Designing a nanobody against the DUF333 domain-containing protein from Halobacteriovorax

How do you grip a surface that is part glycine-rich loop, with few side chains to hold, and part strand and helix, with polar and greasy groups side by side? That was the problem posed by this site on the Halobacteriovorax DUF333 domain-containing protein. Any polar group buried on binding has to be compensated for the water it loses, while nonpolar groups need a close fit. All the complexes here were modeled, and the binding outcomes were predicted from them rather than measured.

Target sequence: MFKMIILSTFTIFFTFDLFAKDFQIMKIYEKDKFKEVKIYKEGSGKNTVFMNDTCKKSKDCLKRRVKQKKARGLAGHPGSKACKAIGNSEYKILKMENGNQIGFCRFSDGSMISAWSLLRD

Starting nanobody (VHH) sequence: QVQLAETGGGLVQPGGARTLSCAASESSIIFLTMGWYRQAPGKPRELVAEIDRAGNTNYGDSLKGRFTISRDNAANTVNLQMNNLAPEDTALYYCNALAVVNGLGIIYWGQGTQVTVSS

Computed backbone of the complex, before any changes:
């Protein structure tokens, strides 16, 4: 009984920690409130992408790219240039739990992708 | 936690010049871009200048020709030389930088330094 309870509780807690959540929660400020957004990570190193549920489920979202010369010539925040260059999107800043600010492009279908990653090869 | 510290603000006469400097508290972090933004009262924050590690620059549309950005990659510093200043250049000037840490593109801002051009 004690061993089963500890294993069950420990397994639930360890399963979430050991499986490393598929996502992290970030916050977006809209309409005078913070809203939580699940953000998933894919790839590694220079090819790392962060995205929301809608992007993760999309066949096209992870293929989105912008040529650096197109983004480099635009004015704005470092990531907003990529959003302007790819078009049909708006630049959003999300906040991590530790306070770090991350730029995302949000498209009209609701998909979100880390803005900096649009410049990856 | 990385901090950006601006210096060089203050009062200046019309037609005058100023150099703004920004240093990062952590010299080991690699910033992909560093730059300057400004915000005048009642206006949105706008890009002044930015520079990447290779020295490629981008300037705000209305600011080309009077301002020059430079950086020292080893020291993690960025400078803005401002020439021929006019009252419309009065604003709070913010240092900005972007780094990729563990695959995250993290945006850093300084607290701002005031530049006031007397009218």
């Amino acid at each position: 009984m004690f061993k089963m309870i500890i294993l069950s509780t420990f397994t639930i807690f360890f399963t979430f920690d050991l499986f490393a959540k598929d996502f992290q929660i970030m916050k977006i400020y809209e309409k005078d409130k913070f809203k939580e957004v699940k953000i998933y990570k894919e790839g590694s190193g220079k090819n790392t992408v962060f995205m929301n549920d809608t992007c993760k489920k999309s066949k096209d979202c992870l293929k989105r790219r912008v040529k650096q010369k197109k983004a480099r010539g635009l004015a704005g925040h470092p990531g907003s240039k990529a959003c302007k260059a790819i078009g049909n999107s708006e630049y959003k800043i999300l906040k991590m739990e530790n306070g770090n600010q991350i730029g995302f492009c949000r498209f009209s279908d609701g998909s979100m992708i880390s803005a900096w990653s649009l410049l990856r090869d | 936690q990385v901090q950006l510290a601006e210096t060089g603000g203050g009062l200046v006469q019309p037609g005058g010049a100023r150099t703004l400097s920004c240093a990062a508290s952590e010299s080991s972090i690699i910033f992909l871009t560093m730059g300057w933004y400004r915000q005048a009262p009642g206006k949105p924050r706008e890009l002044v200048a930015e520079i990447d590690r290779a020295g490629n620059t981008n300037y705000g549309d209305s600011l080309k020709g009077r301002f020059t950005i430079s950086r020292d990659n080893a020291a993690n510093t960025v400078n803005l030389q401002m020439n021929n200043l006019a009252p419309e250049d009065t604003a709070l000037y913010y240092c900005n930088a972007l780094a990729v840490v563990n695959g995250l593109g993290i945006i850093y801002w300084g607290q701002g330094t005031q530049v006031t051009v007397s009218s």

1. The first candidate carried D52N in CDR2, exchanging a carboxylate for a neutral amide of similar size. The starting binder could not be placed reliably on the target, so Asp52 had no assignable contacts. If I had to sum up the prediction for D52N, it'd be "far better". Asn52 hydrogen-bonded to the backbone of target Leu74 and packed against Ala75. An amide can donate a hydrogen bond to a backbone carbonyl, which a charged aspartate cannot, and that probably explained the gain. This became the running best.

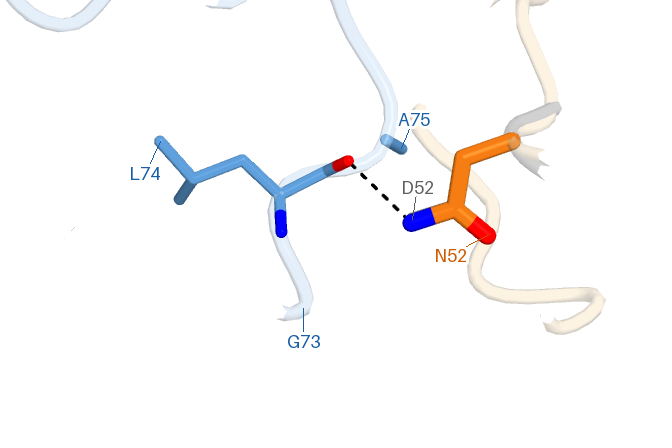
D52N near target Gly73, Leu74 and Ala75, with the old binder laid onto the new pose, the old side chain gray, the new one orange and target residues blue. Throughout, dashed lines are the polar contacts of just the one model drawn; the text counts only contacts that most of the models share.

2. Two CDR3 substitutions came together, V100M and L104I. Binder Val100 had rested on target Trp116, and Leu104 on target Phe50. Given this pair, the candidate was expected to surpass the running best in binding. Met100 and Ile104 kept the same aromatic partners, suggesting a better hydrophobic fit, though this comparison alone could not divide the credit. Both were carried forward.

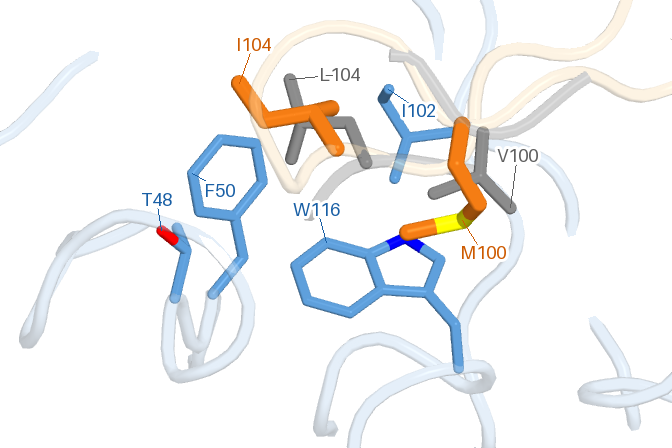
V100M and L104I with target Thr48, Phe50, Ile102 and Trp116.

3. T33D changed a CDR1 threonine that hydrogen-bonded to the backbone of target Ala75 and lay against Gly76 and His77. Summary of the prediction for T33D: a setback. Asp33 touched target Gly76, His77 and Pro78, and binder Asn52 and Asn56 added packing on the same loop, but the hydrogen bond was gone. The extra contact apparently could not pay for losing that bond and putting a charge against the loop.

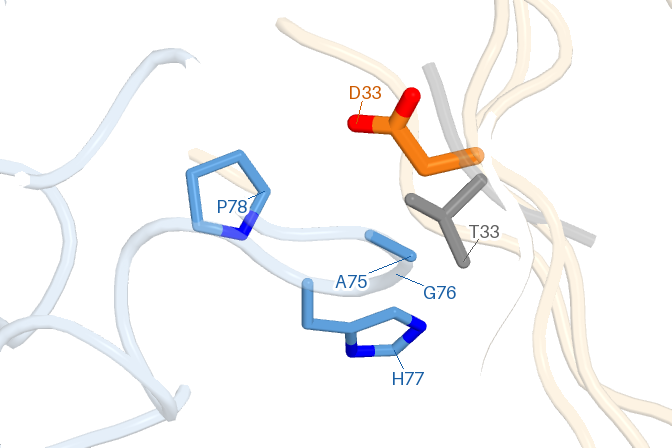
T33D with target Ala75, Gly76, His77 and Pro78.

4. I104L restored the original leucine where Ile104 met target Phe50, leaving binder Met100 in place. Predicted binding verdict for I104L: worsened. Leu104 touched target Thr48 as well as Phe50, and binder Ile106 reached target Ile102, so lost contacts were not the explanation. The reversal did isolate a preference for isoleucine in this background, perhaps owing to its beta-branched shape.

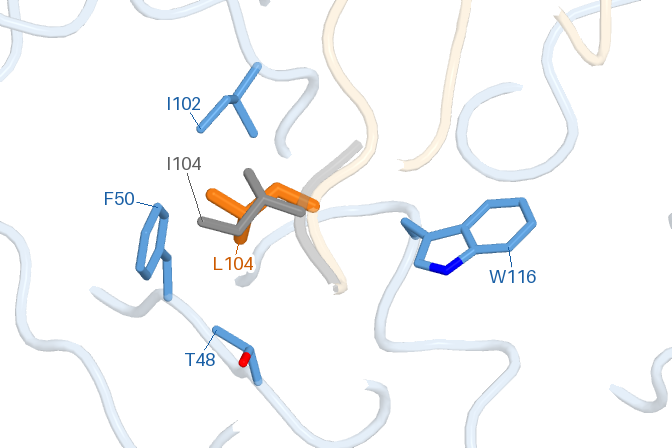
I104L with target Thr48, Phe50, Ile102 and Trp116.

5. I106D put an acid into CDR3 where Ile106 had leaned on target Asn100. The I106D candidate was predicted to be a far weaker binder than the running best. It no longer settled into a trustworthy pose, so I could not read its contacts. Plausibly, the cost of stripping water from a carboxylate was too high at a position that had supplied nonpolar packing.

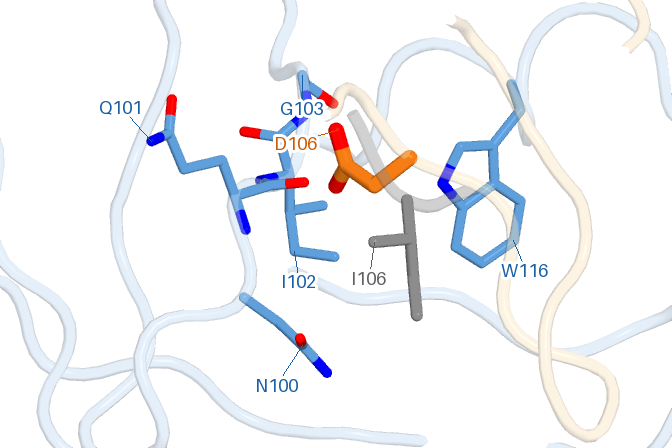
I106D, laid onto the earlier design's pose, with target Asn100, Gln101, Ile102, Gly103 and Trp116.

6. N52M replaced the CDR2 amide that bonded to the backbone of target Leu74 and touched Ala75. In two words, the computed result for N52M was "far worse". Met52 only grazed target Pro78. Target Ala75 also lost its backbone hydrogen bond with binder Thr33 and its packing with binder Glu50. Methionine has no side-chain donor, and its length may have disturbed the neighbors' hold on the loop.

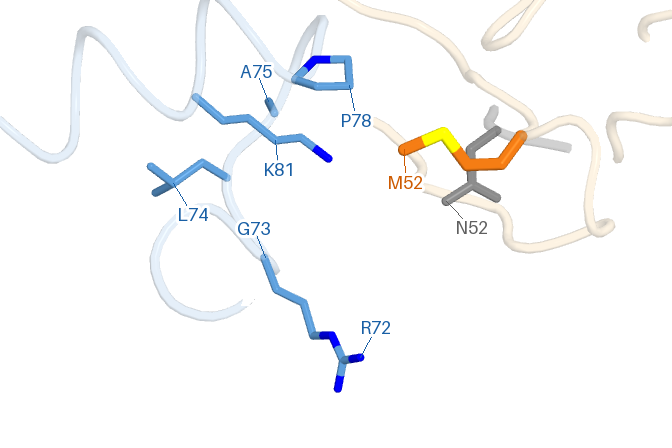
N52M with target Arg72, Gly73, Leu74, Ala75, Pro78 and Lys81.

7. N102T altered a CDR3 asparagine that only brushed target Gly45. With N102T, the candidate was expected to fall short of the running best. Thr102 made no consistent contact with the target. So small a change in contacts did not explain the result, although a beta-branched residue might have suited this part of the binder loop less well.

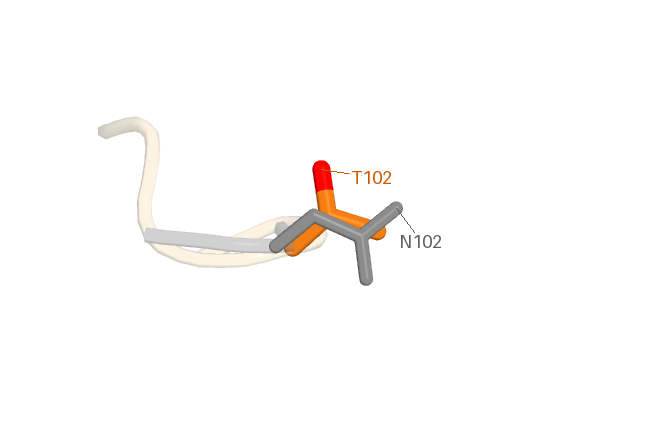
N102T, with no target residue close enough to be drawn.

8. G105S added a side chain to a CDR3 glycine that lay in faint contact with target Gln101, Ile102 and Gly103. Summary for G105S, as modeled: a large setback. Ser105 contacted target Trp116 instead of that strand. Glycine fits tight spaces and allows backbone angles that other residues resist, so I suspect that even serine forced a local rearrangement.

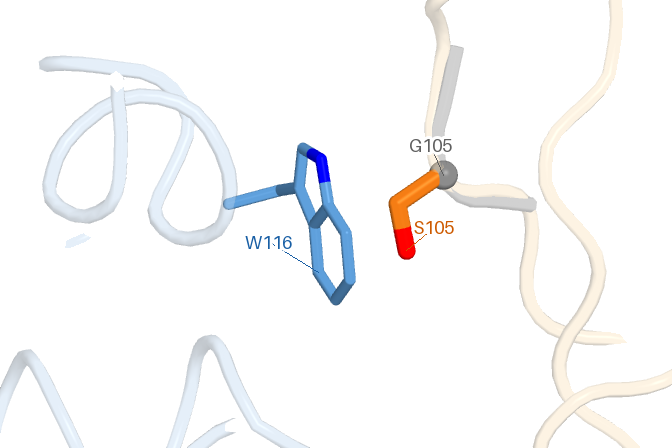
G105S with target Trp116.

9. L98E and I106V were combined in CDR3, where Leu98 had packed against target His77 and Ile106 against target Asn100. Computed binding verdict for the pair: greatly worsened. Glu98 kept the His77 contact and added a hydrogen bond to it, and Val106 still touched Asn100, but binder Ile107 lost contact with His77. Burying the acid, trimming the isoleucine or both could have been responsible.

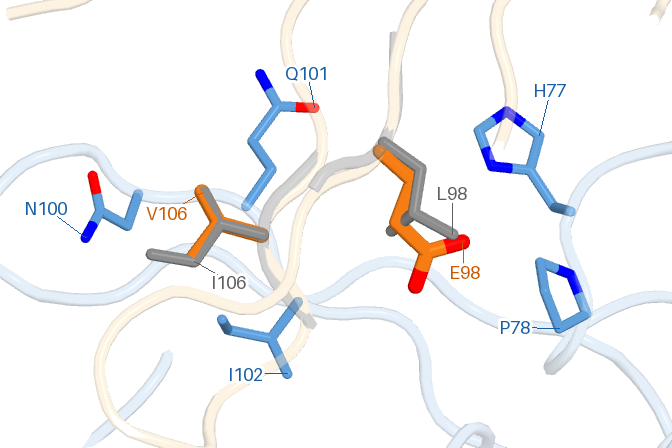
L98E and I106V with target His77, Pro78, Asn100, Gln101 and Ile102.

10. L98Y put an aromatic ring in place of the same leucine on target His77. The L98Y candidate was predicted to be a stronger binder than the running best. Tyr98 covered both target His77 and Pro78, and binder Ile107 gained contact with target Ile102. Meanwhile, target Ala75 lost its hydrogen bond with binder Thr33 and its packing with binder Asn52. Aromatic faces pack well against histidine and proline, which likely outweighed those losses. Tyr98 joined the running best.

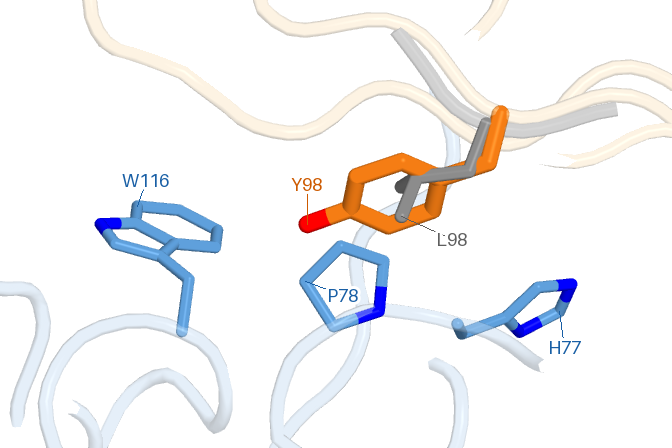
L98Y with target His77, Pro78 and Trp116.

11. N52R introduced a long, positive side chain where binder Asn52 bonded to the backbone of target Leu74. If I had to sum up the prediction for N52R, it'd be "much worse". Arg52 lacked that bond and sat near target Lys81, another positive charge. Binder Thr33 lost its hold on target Gly76, and binder Asn56 its bond to target Gly73. Binder Glu50 gained a bond to the Gly76 backbone and binder Ile104 reached target Trp116, but repulsion and bulk probably dominated.

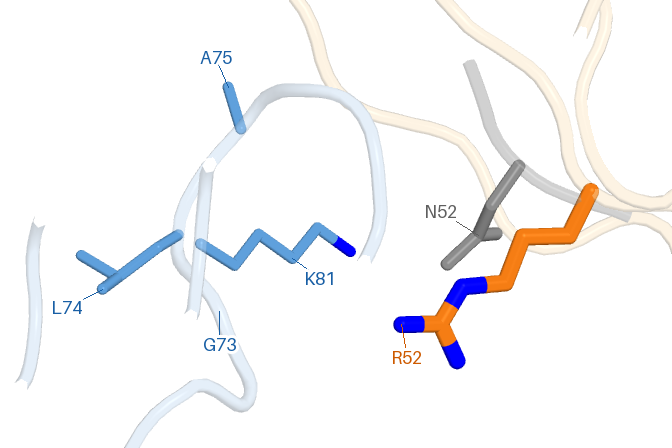
N52R with target Gly73, Leu74, Ala75 and Lys81.

12. N56Y replaced a CDR2 asparagine that both touched target Gly73 and hydrogen-bonded to its backbone. Given N56Y, the candidate was expected to roughly equal the running best in binding. Tyr56 kept the packing without the bond, while target Ala75 regained its bond with binder Thr33 and its contact with binder Asn52. These changes may have canceled out. The substitution was not kept.

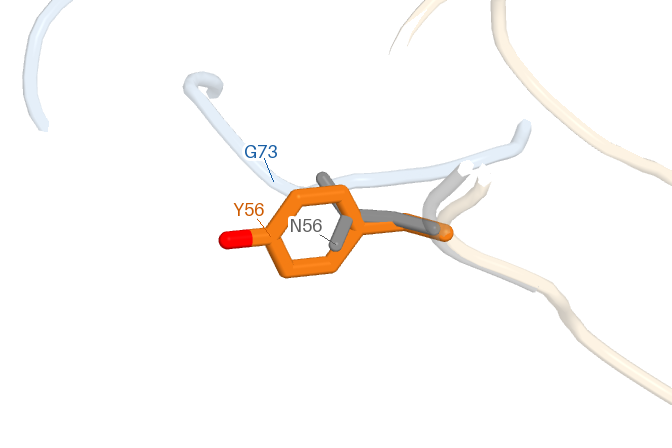
N56Y with target Gly73.

13. Y98I exchanged the CDR3 ring lying on target His77 and Pro78 for a branched aliphatic group. Predicted summary for Y98I: a major setback. Ile98 reached only His77, and binder Asn56 lost its bond to target Gly73. The Ala75 contacts of binder Thr33 and Asn52 returned, and the backbone of binder Gly103 bonded to target Trp116, but these seemingly could not replace the ring's broad coverage.

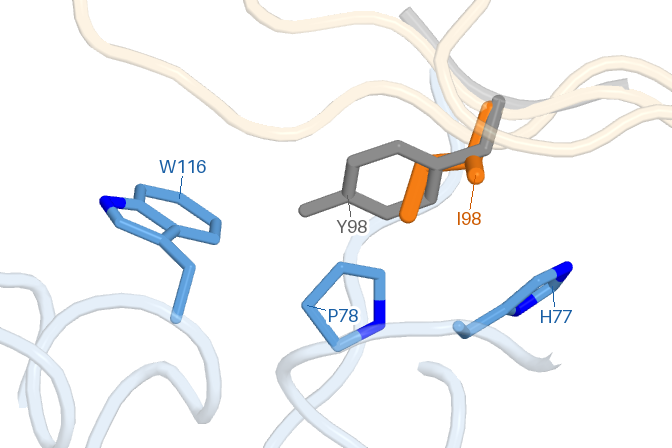
Y98I with target His77, Pro78 and Trp116.

14. N96H changed the asparagine at the base of CDR3 that hydrogen-bonded to target His77. Modeled binding verdict for N96H: sharply worsened. His96 touched His77 without bonding to it, and binder Ile107 came away from target Ile102. Histidine can form hydrogen bonds, but its larger ring presumably could not reproduce the amide's geometry.

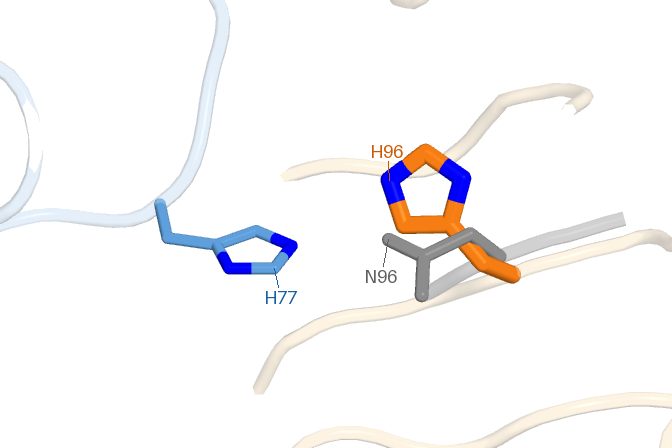
N96H with target His77.

15. M100W and I106Q came together in CDR3, where Met100 had rested on target Trp116 and Ile106 on target Asn100. This candidate was predicted to bind far more weakly than the running best. Both new residues kept those partners, Gln106 added a hydrogen bond to Asn100, and binder Thr33 regained its bond to target Ala75. The contacts therefore offered no explanation, and neither substitution could be blamed separately.

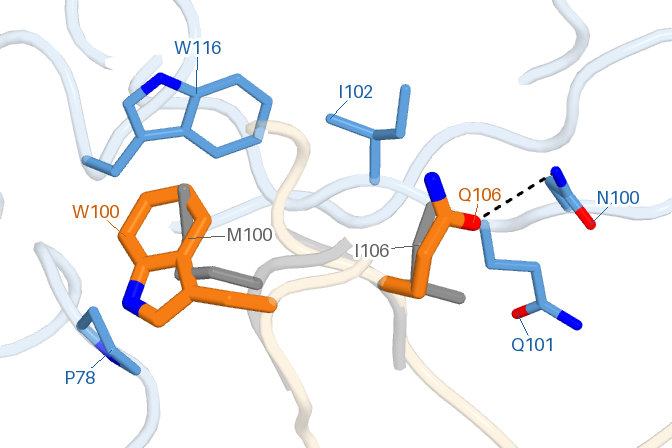
M100W and I106Q with target Pro78, Asn100, Gln101, Ile102 and Trp116.

16. N52Q lengthened by one methylene the binder side chain that bonded to the backbone of target Leu74. Put briefly, the prediction for N52Q was "far worse". Gln52 lay against target Ala75 without making the Leu74 bond, and binder Asn56 lost its packing on target Gly73. Together with the aspartate, methionine and arginine results, this suggested that the position needed both a neutral donor and a short reach.

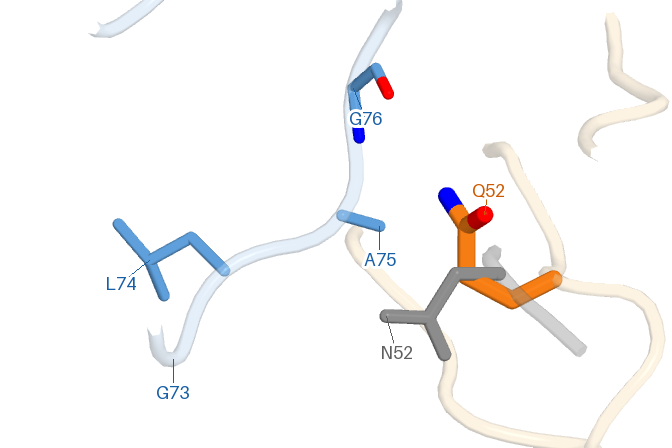
N52Q with target Gly73, Leu74, Ala75 and Gly76.

17. I107T made a CDR3 residue smaller and more polar. Ile107 had contacted target His77, Ile93, Gln101 and Ile102, with a backbone-to-backbone hydrogen bond to Gln101. Given I107T, the candidate was expected to fall far short of the running best. Thr107 kept that bond and the His77 and Gln101 contacts but lost both target isoleucines. Elsewhere, binder Asn56 lost its bond to target Gly73, and binder Ile104 picked up target Trp116. The missing hydrophobic packing seemed the likeliest cause.

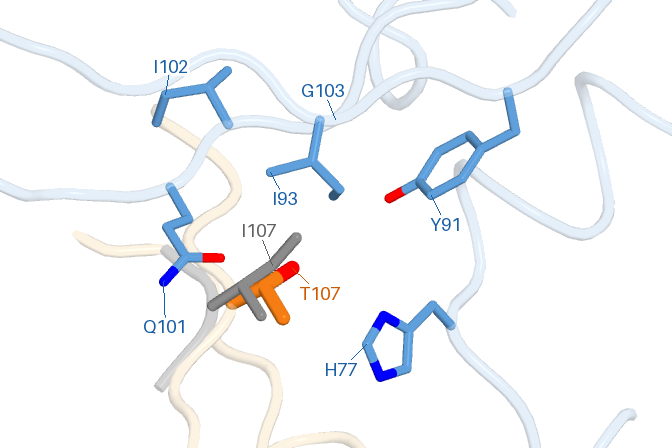
I107T with target His77, Tyr91, Ile93, Gln101, Ile102 and Gly103.

The best design overall was candidate 10, carrying D52N, L98Y, V100M and L104I. It had a confidently modeled interface and was predicted to bind far better than the starting nanobody.

Final sequence: QVQLAETGGGLVQPGGARTLSCAASESSIIFLTMGWYRQAPGKPRELVAEINRAGNTNYGDSLKGRFTISRDNAANTVNLQMNNLAPEDTALYYCNAYAMVNGIGIIYWGQGTQVTVSS

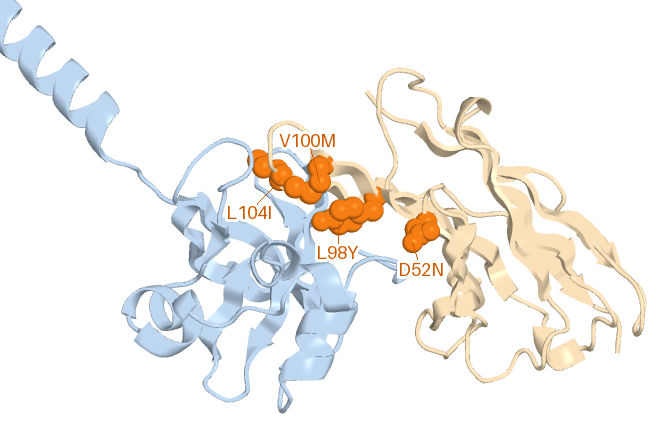
The whole final complex, with the target pale blue, the binder pale orange and the side chains that differ from the start as orange spheres.

Along the target loop from Gly73 to Pro78, the predictions favored short, neutral hydrogen-bonding side chains: binder Asn52 for the Leu74 backbone, Thr33 for the Gly76 backbone and Asn96 for His77. They also favored an aromatic binder Tyr98 across target His77 and Pro78. Binder position 56 was more forgiving, with asparagine and tyrosine faring about equally.

Over the rest of the site, they favored hydrophobic CDR3 side chains: Ile107 against target Ile93 and Ile102, Ile104 on target Phe50, and Ile106 on target Asn100. Binder Met100 covered target Trp116, though its own contribution was never isolated, and framework Trp109 bonded to target Gln101. Binder Gly105 and Asn102 were best left alone despite their scant contacts. The predictions argued against a charged or longer side chain at binder position 52, aspartate at 33 or 106, and smaller replacements for Tyr98 or Ile107. An extra contact or hydrogen bond was not enough on its own to signal better predicted binding.